The target is Ubiquitin-related modifier 1.

Target sequence: MTDLTIHVEFSGGMELLFNNVSKHTLQIPAKQSSGEPSRLQELIFYIRDKMMTEKQDLFVEKDTVRPGILVLINNVDWELCDELDYELEDKDEIVFISTLHGG

Starting minibinder sequence: DPPLTPKELKQVRIQQIRDVRPLWRARMAKLEAAGEATEENAEQAIDDVIAEHTDMVENDPSLTDNQKRAAIVFGREDAGMRFARFKRKLAQ

The two are predicted to dock like this:
């Protein structure tokens, strides 16, 4: 099997960048063409490159999420899970939360 | 008050992380700057973070009783994971 099923949710106003669709189910290659396993970094690039046609800088800055975006990996702060280096697993739940429209 | 839906539980968890993470970071930064980031001091710091977060939650008039209970449980869980991560780094 060459693809992982990844569940992505956008919240805190970020869903506006995705036509107000909060929840997405994505198919991500388990390995990159280099043979390296796909990590959170690759998921972020997939979202930027395949799911967004404008305002990509409201999601990605300098190859990471824009400052102020909270990232949860299976309900755990990504800071505790190696951040961009986290190796994706099948059926992972990844949540991106912004305060673009929240208090 | 009514039981929390899964969506409401996730929102409580998100806010709990936004509250706890800076409290932990501030206390650990102070300990590290002083050369005092020992396991014992970090354990005290986590206890202090839990107490402070619990006080913030209990005094928040925008939260229902069920939201307060969930936030306190989530805060203890999150703080425990941060202390566990610190202990792992010390052993290395």
């Amino acid at each position: 099997m060459t693809d992982l099923t990844i569940h992505v949710e956008f919240s805190g106003g970020m869903e506006l960048l995705f036509n107000n669709v909060s929840k997405h189910t994505l198919q991500i290659p388990a390995k990159q063409s280099s043979g390296e396993p796909s990590r959170l970094q690759e998921l972020i690039f997939y979202i930027r490159d395949k799911m967004m046609t404008e305002k990509q800088d409201l999601f990605v800055e300098k190859d990471t999420v824009r400052p102020g975006i909270l990232v949860l990996i299976n309900n755990v702060d990504w800071e505790l899970c190696d951040e961009l280096d986290y190796e994706l697993e099948d059926k992972d739940e990844i949540v991106f939360i912004s305060t673009l429209h929240g208090g | 008050d009514p039981p929390l839906t899964p969506k409401e539980l996730k929102q409580v968890r998100i806010q709990q992380i936004r509250d706890v993470r800076p409290l932990w970071r501030a206390r650990m930064a102070k300990l590290e700057a002083a050369g005092e980031a020992t396991e014992e001091n970090a354990e005290q710091a986590i206890d202090d973070v839990i107490a402070e977060h619990t006080d913030m939650v209990e005094n928040d008039p925008s939260l229902t009783d069920n939201q307060k209970r969930a936030a306190i449980v989530f805060g203890r869980e999150d703080a425990g994971m941060r202390f566990a991560r610190f202990k792992r780094k010390l052993a290395q």

All structures and binding effects described here are computed predictions, not measurements.

The first candidate carries I17V in the binder's first helix and is a better predicted binder. Ile17 rests against the target's loop residue Asp77, and valine, one carbon smaller, does the same, so the contacts do not explain the gain. This candidate becomes the parent, the best design so far, on which new mutations are made and against which they are judged.

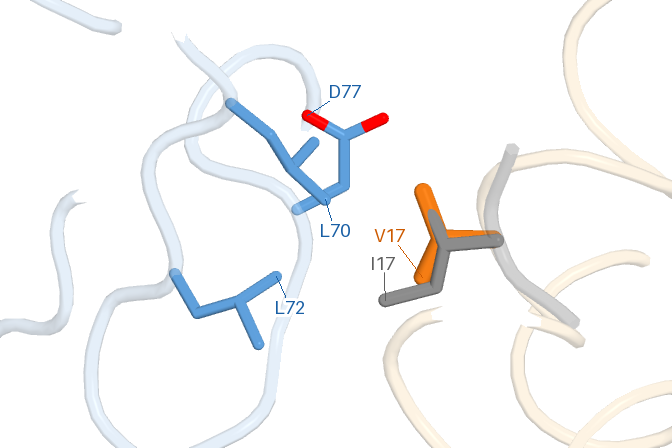
I17V beside target Leu70, Leu72 and Asp77, with the old side chain in gray, the new one in orange and target residues in blue. Here and below, any dashes link polar atoms that lie close in one sampled model; a bond that most other predictions lack is treated as absent in the text.

R82W, in the binder's third helix, is predicted to destabilize the complex severely. Arg82 forms salt bridges with target Asp77 and Glu79 and lies against Leu80. Tryptophan is bulky and has no charge to offer the acidic side chains, which may be why the candidate cannot be placed reliably on the target. The parent keeps Arg82.

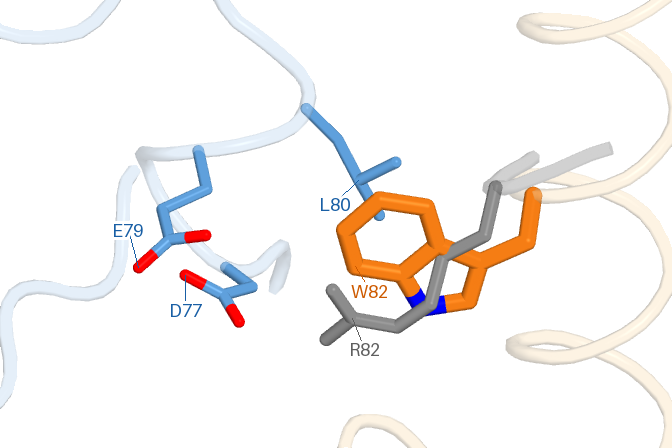
R82W with target Asp77, Glu79 and Leu80.

Pairing R13P in the first helix with M81R in the third greatly reduces predicted binding. In the parent, Arg13 touches target Asn75 and hydrogen-bonds to its backbone, while Met81 meets target Val76 and Leu80. No dependable bound structure emerges, and both mutations are dropped. Proline could distort the helix, and arginine brings charge to a nonpolar contact, but their effects cannot be separated.

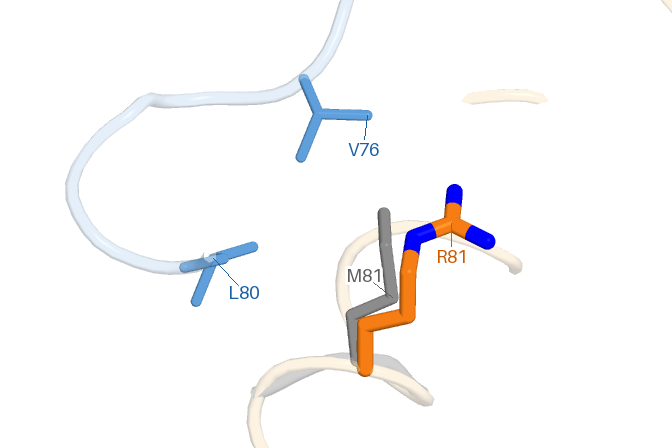
M81R overlaid on the parent's pose, near target Val76 and Leu80.

The candidate combining K10R and D78M underperforms in silico. Lys10, in the first helix, makes salt bridges to Glu9 and Glu93 on the target's strands, whereas Asp78, in the third, only grazes target Leu80. The first mutation reshapes a positive side chain and the second removes a negative charge. With the new binding geometry uncertain, neither can be singled out, and neither is kept.

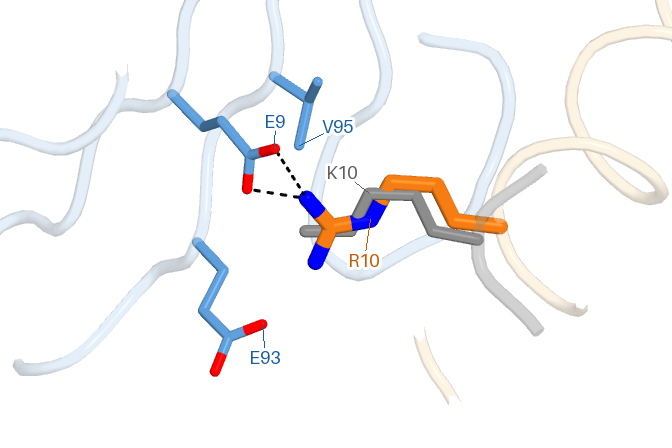
K10R with target Glu9, Glu93 and Val95.

R13Y gives a far poorer predicted binder. A rigid aromatic ring replaces the flexible arginine that reaches the backbone of target Asn75, and the modelled complex has no trustworthy arrangement. The ring may fit badly against this target loop, although that is only an inference. The parent stands.

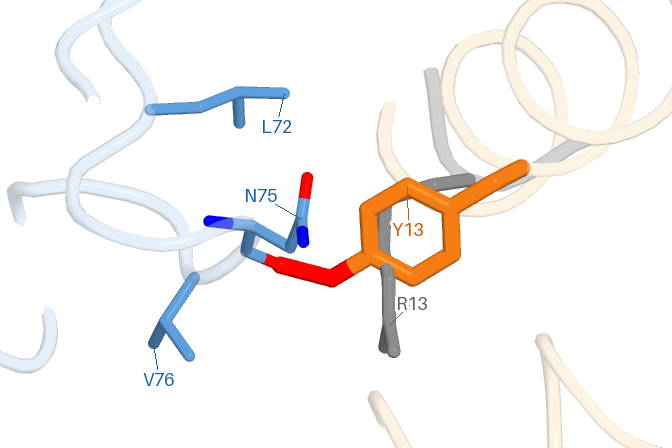
R13Y beside target Leu72, Asn75 and Val76.

With R21E and R25L together, predicted binding falls sharply. The parent's arginines sit a turn apart on the first helix, Arg21 pairing with target Asp77 and Glu79, and Arg25 with Glu79. Glutamate at position 21 would probably repel these carboxylates, and leucine at 25 cannot form a salt bridge. Either could contribute to the lack of a well-defined pose, and the pair is discarded.

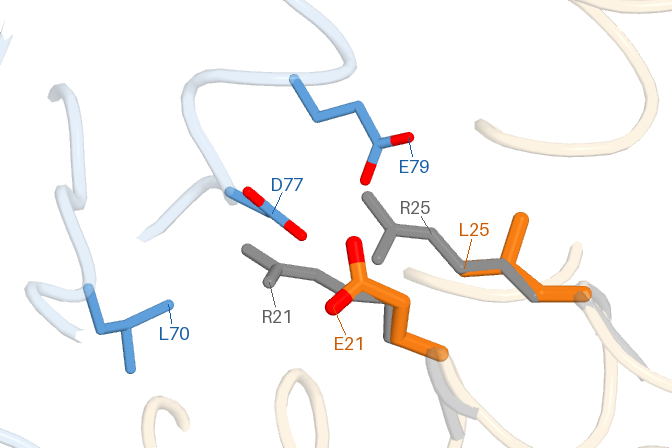
R21E and R25L overlaid on the parent's pose, with target Leu70, Asp77 and Glu79.

R82L underperforms the parent by a wide margin in silico and is set aside. Leucine could in principle preserve the nonpolar contact with target Leu80, but it cannot replace the salt bridges to Asp77 and Glu79. As with tryptophan, no convincing placement results, suggesting that hydrophobic contact alone is insufficient here.

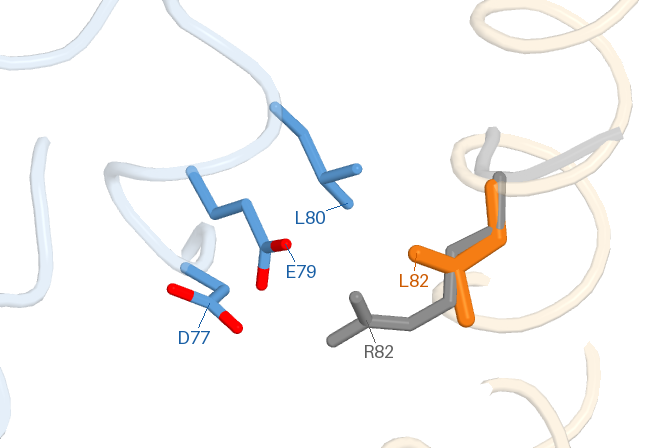
R82L superimposed on the parent's pose, near target Asp77, Glu79 and Leu80.

The first-helix mutation R18A is predicted to destabilize the complex. Arg18 hydrogen-bonds to the backbone of target Ser98 and leans on Thr99, whereas alanine scarcely reaches target Leu70. Elsewhere, binder Ile14, Val17 and Arg82 gain contact with target Leu72, Leu70 and Asp77, respectively, and Arg13 loses its hydrogen bond to target Asn75. The gains apparently fail to make up for so short a side chain, and the parent is retained.

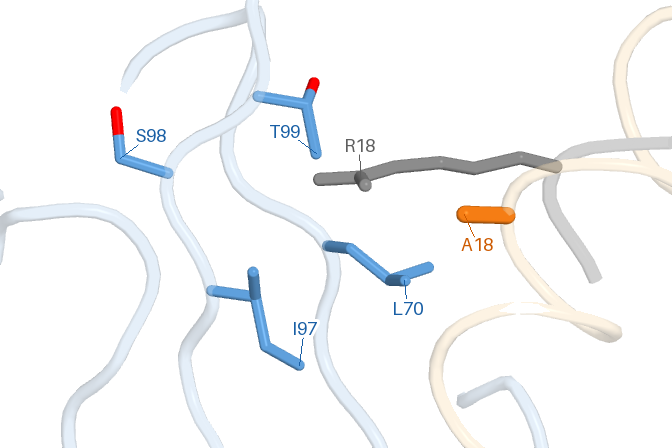
R18A with target Leu70, Ile97, Ser98 and Thr99.

The R82F candidate is a much poorer predicted binder. Phenylalanine puts an uncharged ring where arginine pairs with target Asp77 and Glu79 and touches Leu80, and the binder's position on the target becomes uncertain. The likely cause is the same as for tryptophan and leucine: the acidic patch loses a positive partner. Arg82 stays.

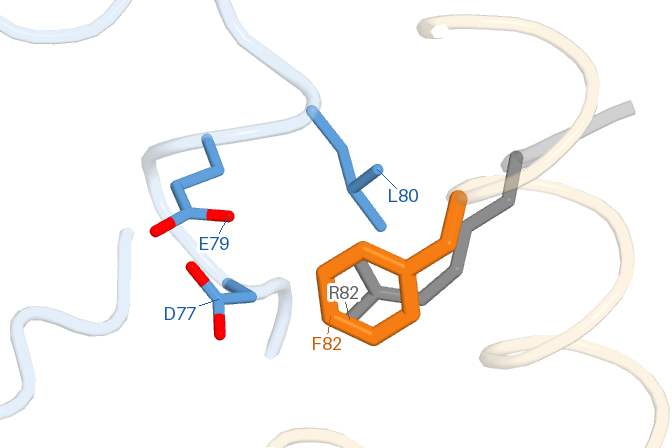
R82F beside target Asp77, Glu79 and Leu80.

R85H, in the third helix, improves predicted binding. Histidine keeps arginine's contact with Leu80 on the target's helix, though in this model it lacks the hydrogen bond to the backbone of Glu79. Binder Val17 also settles against target Leu70 and Arg82 against target Asp77, while Arg13 gives up its hydrogen bond to target Asn75. Those shifts also accompany R18A, so they are unlikely to be the whole explanation; the compact ring may simply suit the surface of Leu80. This candidate becomes the parent.

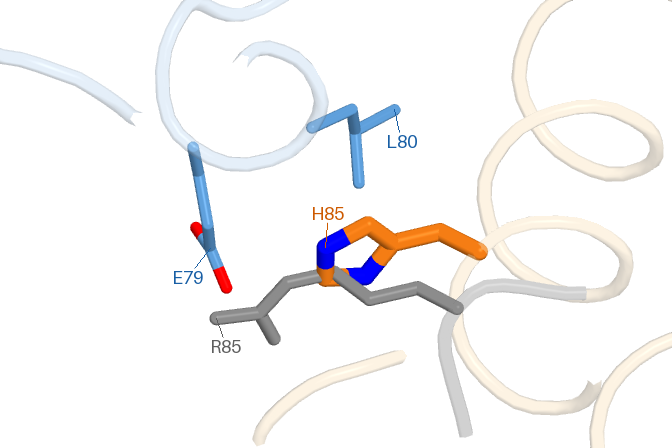
R85H beside target Glu79 and Leu80.

A candidate with R18I and R25H, both in the first helix, outperforms the new parent in silico. Position 18 trades a backbone hydrogen bond with target Ser98 for nonpolar contact with Ile97, and position 25 trades its salt bridge with target Glu79 for a hydrogen bond. Binder Ile14 shifts from target Ile97 to Leu72, and Arg21 gains contact with target Leu70. Unlike alanine, isoleucine seems large enough to help cover the hydrophobic face of the target's strands, but neither mutation can be credited alone. Both are carried forward.

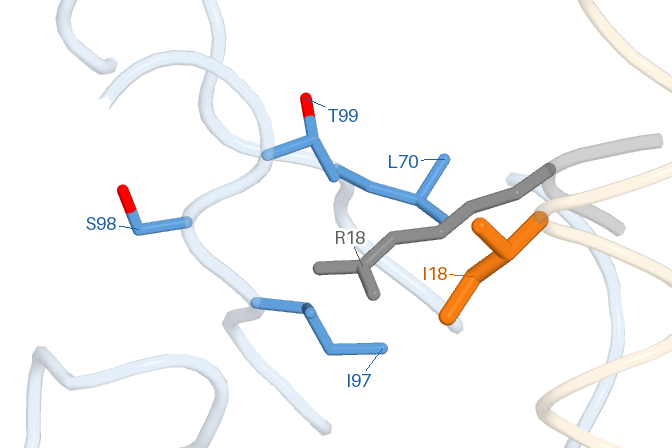
R18I with target Leu70, Ile97, Ser98 and Thr99.

R82K is predicted to destabilize the complex greatly. Lysine retains the salt bridge to target Asp77 and the contact with Leu80, but it no longer nestles against Asp77 or pairs with Glu79. Binder Val17 picks up contact with target Asp77. Positive charge alone therefore seems insufficient at this position: arginine's broad guanidinium group can span both carboxylates, which lysine's shorter side chain and single amine apparently cannot do from here. The mutation is not kept.

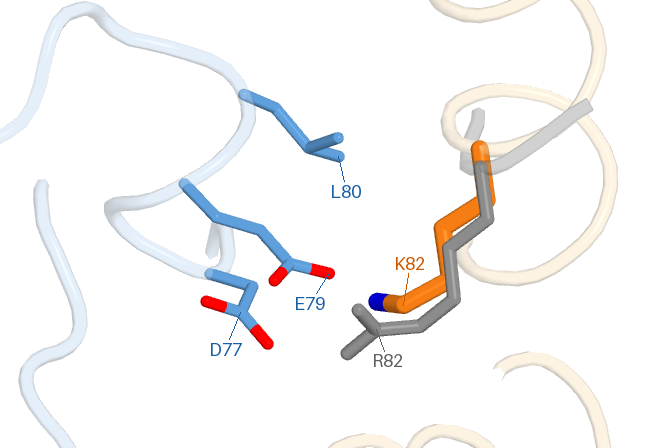
R82K with target Asp77, Glu79 and Leu80.

With R21K, predicted binding is essentially unchanged. Lysine preserves the salt bridges to both Asp77 and Glu79 of the target, lying against Asp77 where arginine lies against Leu70. Nearby, contact with target Ile97 passes from binder Ile18 to Ile14. The contrast with R82K suggests that this substitution is tolerated where lysine can still reach both acidic partners. With no clear gain, the parent keeps Arg21.

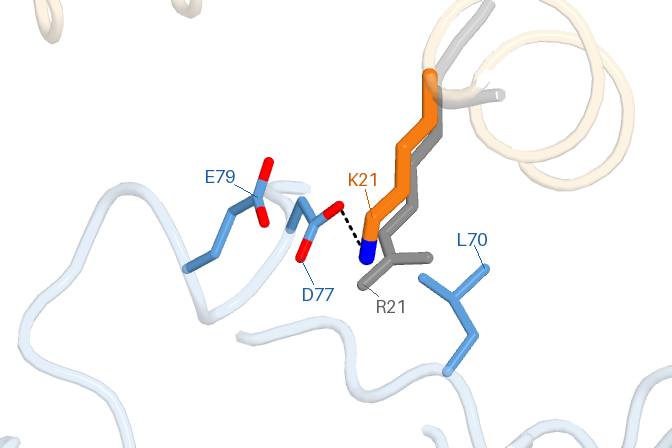
R21K beside target Leu70, Asp77 and Glu79.

R13Q performs about as well as the parent in silico. Arg13 now only touches target Asn75, and glutamine maintains that contact while adding a hydrogen bond to the same residue. Taken together with R13Y, this suggests that a flexible polar side chain suits the position and that its charge is dispensable. The extra hydrogen bond brings no evident advantage, and Arg13 remains.

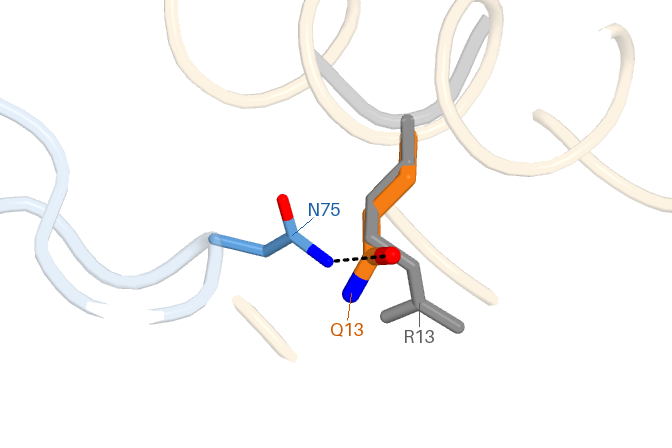
R13Q next to target Asn75.

R21V makes a poorer predicted binder. Valine gives up arginine's salt bridges to target Asp77 and Glu79 and only brushes Leu70 and Asp77, while binder Ile14 moves from target Leu72 back to Ile97. Since lysine is tolerated here, the loss probably reflects a need for both reach and positive charge. The parent is unchanged.

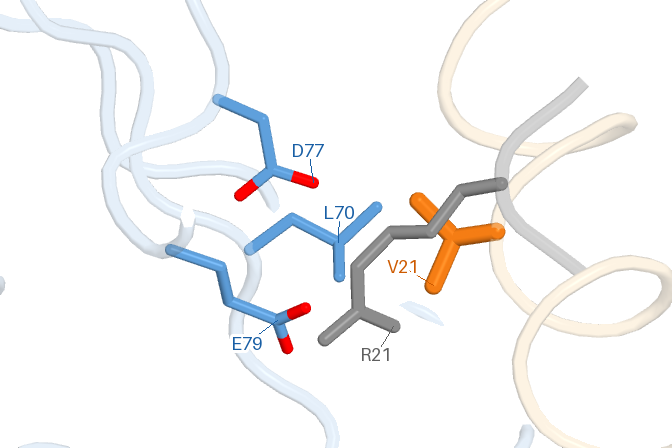
R21V with target Leu70, Asp77 and Glu79.

Combining H25R with M81I reduces predicted binding. Arginine at position 25 replaces histidine's hydrogen bond to target Glu79 with a salt bridge and also hydrogen-bonds to the backbone of target Gly103. Isoleucine at 81 touches target Val76, as methionine does. However, binder Arg82 loses its salt bridge to Glu79, and binder His85 loses the hydrogen bond that it makes to the Glu79 backbone in the current parent. Arg25 may compete for the glutamate, or the branched isoleucine may shift the third helix; this candidate cannot distinguish the two. Neither mutation is adopted.

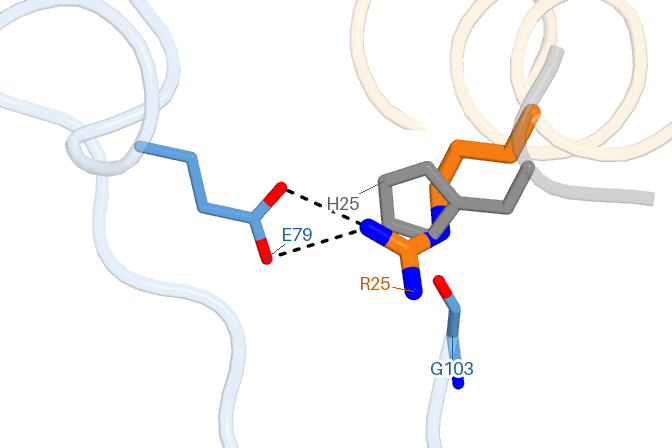
H25R beside target Glu79 and Gly103.

The best design overall carries I17V, R18I, R25H and R85H. It is a far better predicted binder than the starting minibinder, and its interface is modelled with confidence.

Final minibinder sequence: DPPLTPKELKQVRIQQVIDVRPLWHARMAKLEAAGEATEENAEQAIDDVIAEHTDMVENDPSLTDNQKRAAIVFGREDAGMRFAHFKRKLAQ

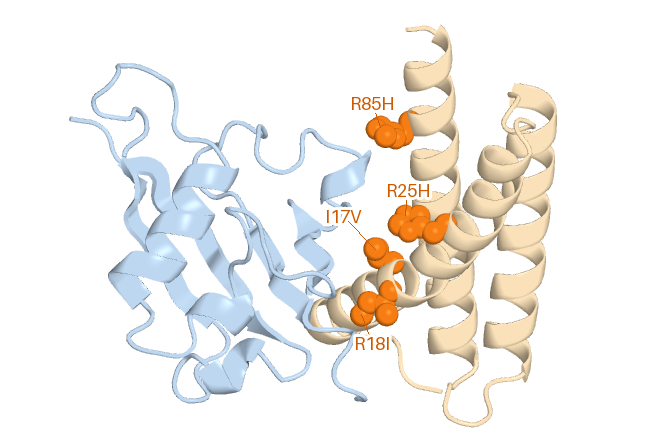
The whole final complex, with the target in pale blue, the binder in pale orange and the side chains that differ from the start as orange spheres.

The predictions favor a binder that meets the target's acidic pair, Asp77 and Glu79, with long, positively charged side chains from two helices. Binder position 82 is the most demanding of those tested: arginine engages both carboxylates and rests on target Leu80, and even lysine is a poor substitute. Position 21 accepts arginine or lysine. At the other end of the interface, binder Lys10 pairs with target Glu9 and Glu93, although it is never varied alone.

Around these charges, the favored design covers the target's strand residues Leu70, Leu72 and Ile97 with the branched hydrophobic side chains of binder Ile14, Val17 and Ile18, and places Met81 against target Val76. Histidine is preferred to arginine at binder position 85, beside target Leu80. Histidine also appears to suit position 25, where it hydrogen-bonds to target Glu79, though that evidence comes only from paired mutations. Position 13 takes a flexible polar residue, arginine or glutamine, next to target Asn75.

The predictions argue against replacing binder Arg82, putting a short nonpolar residue at 21, trimming 18 to alanine or placing tyrosine at 13. Proline at 13, glutamate at 21 and arginine at 81 are also best avoided on chemical grounds, although each is tested only alongside another mutation. Any new contact near target Glu79 should be weighed against what it may take away from Arg82.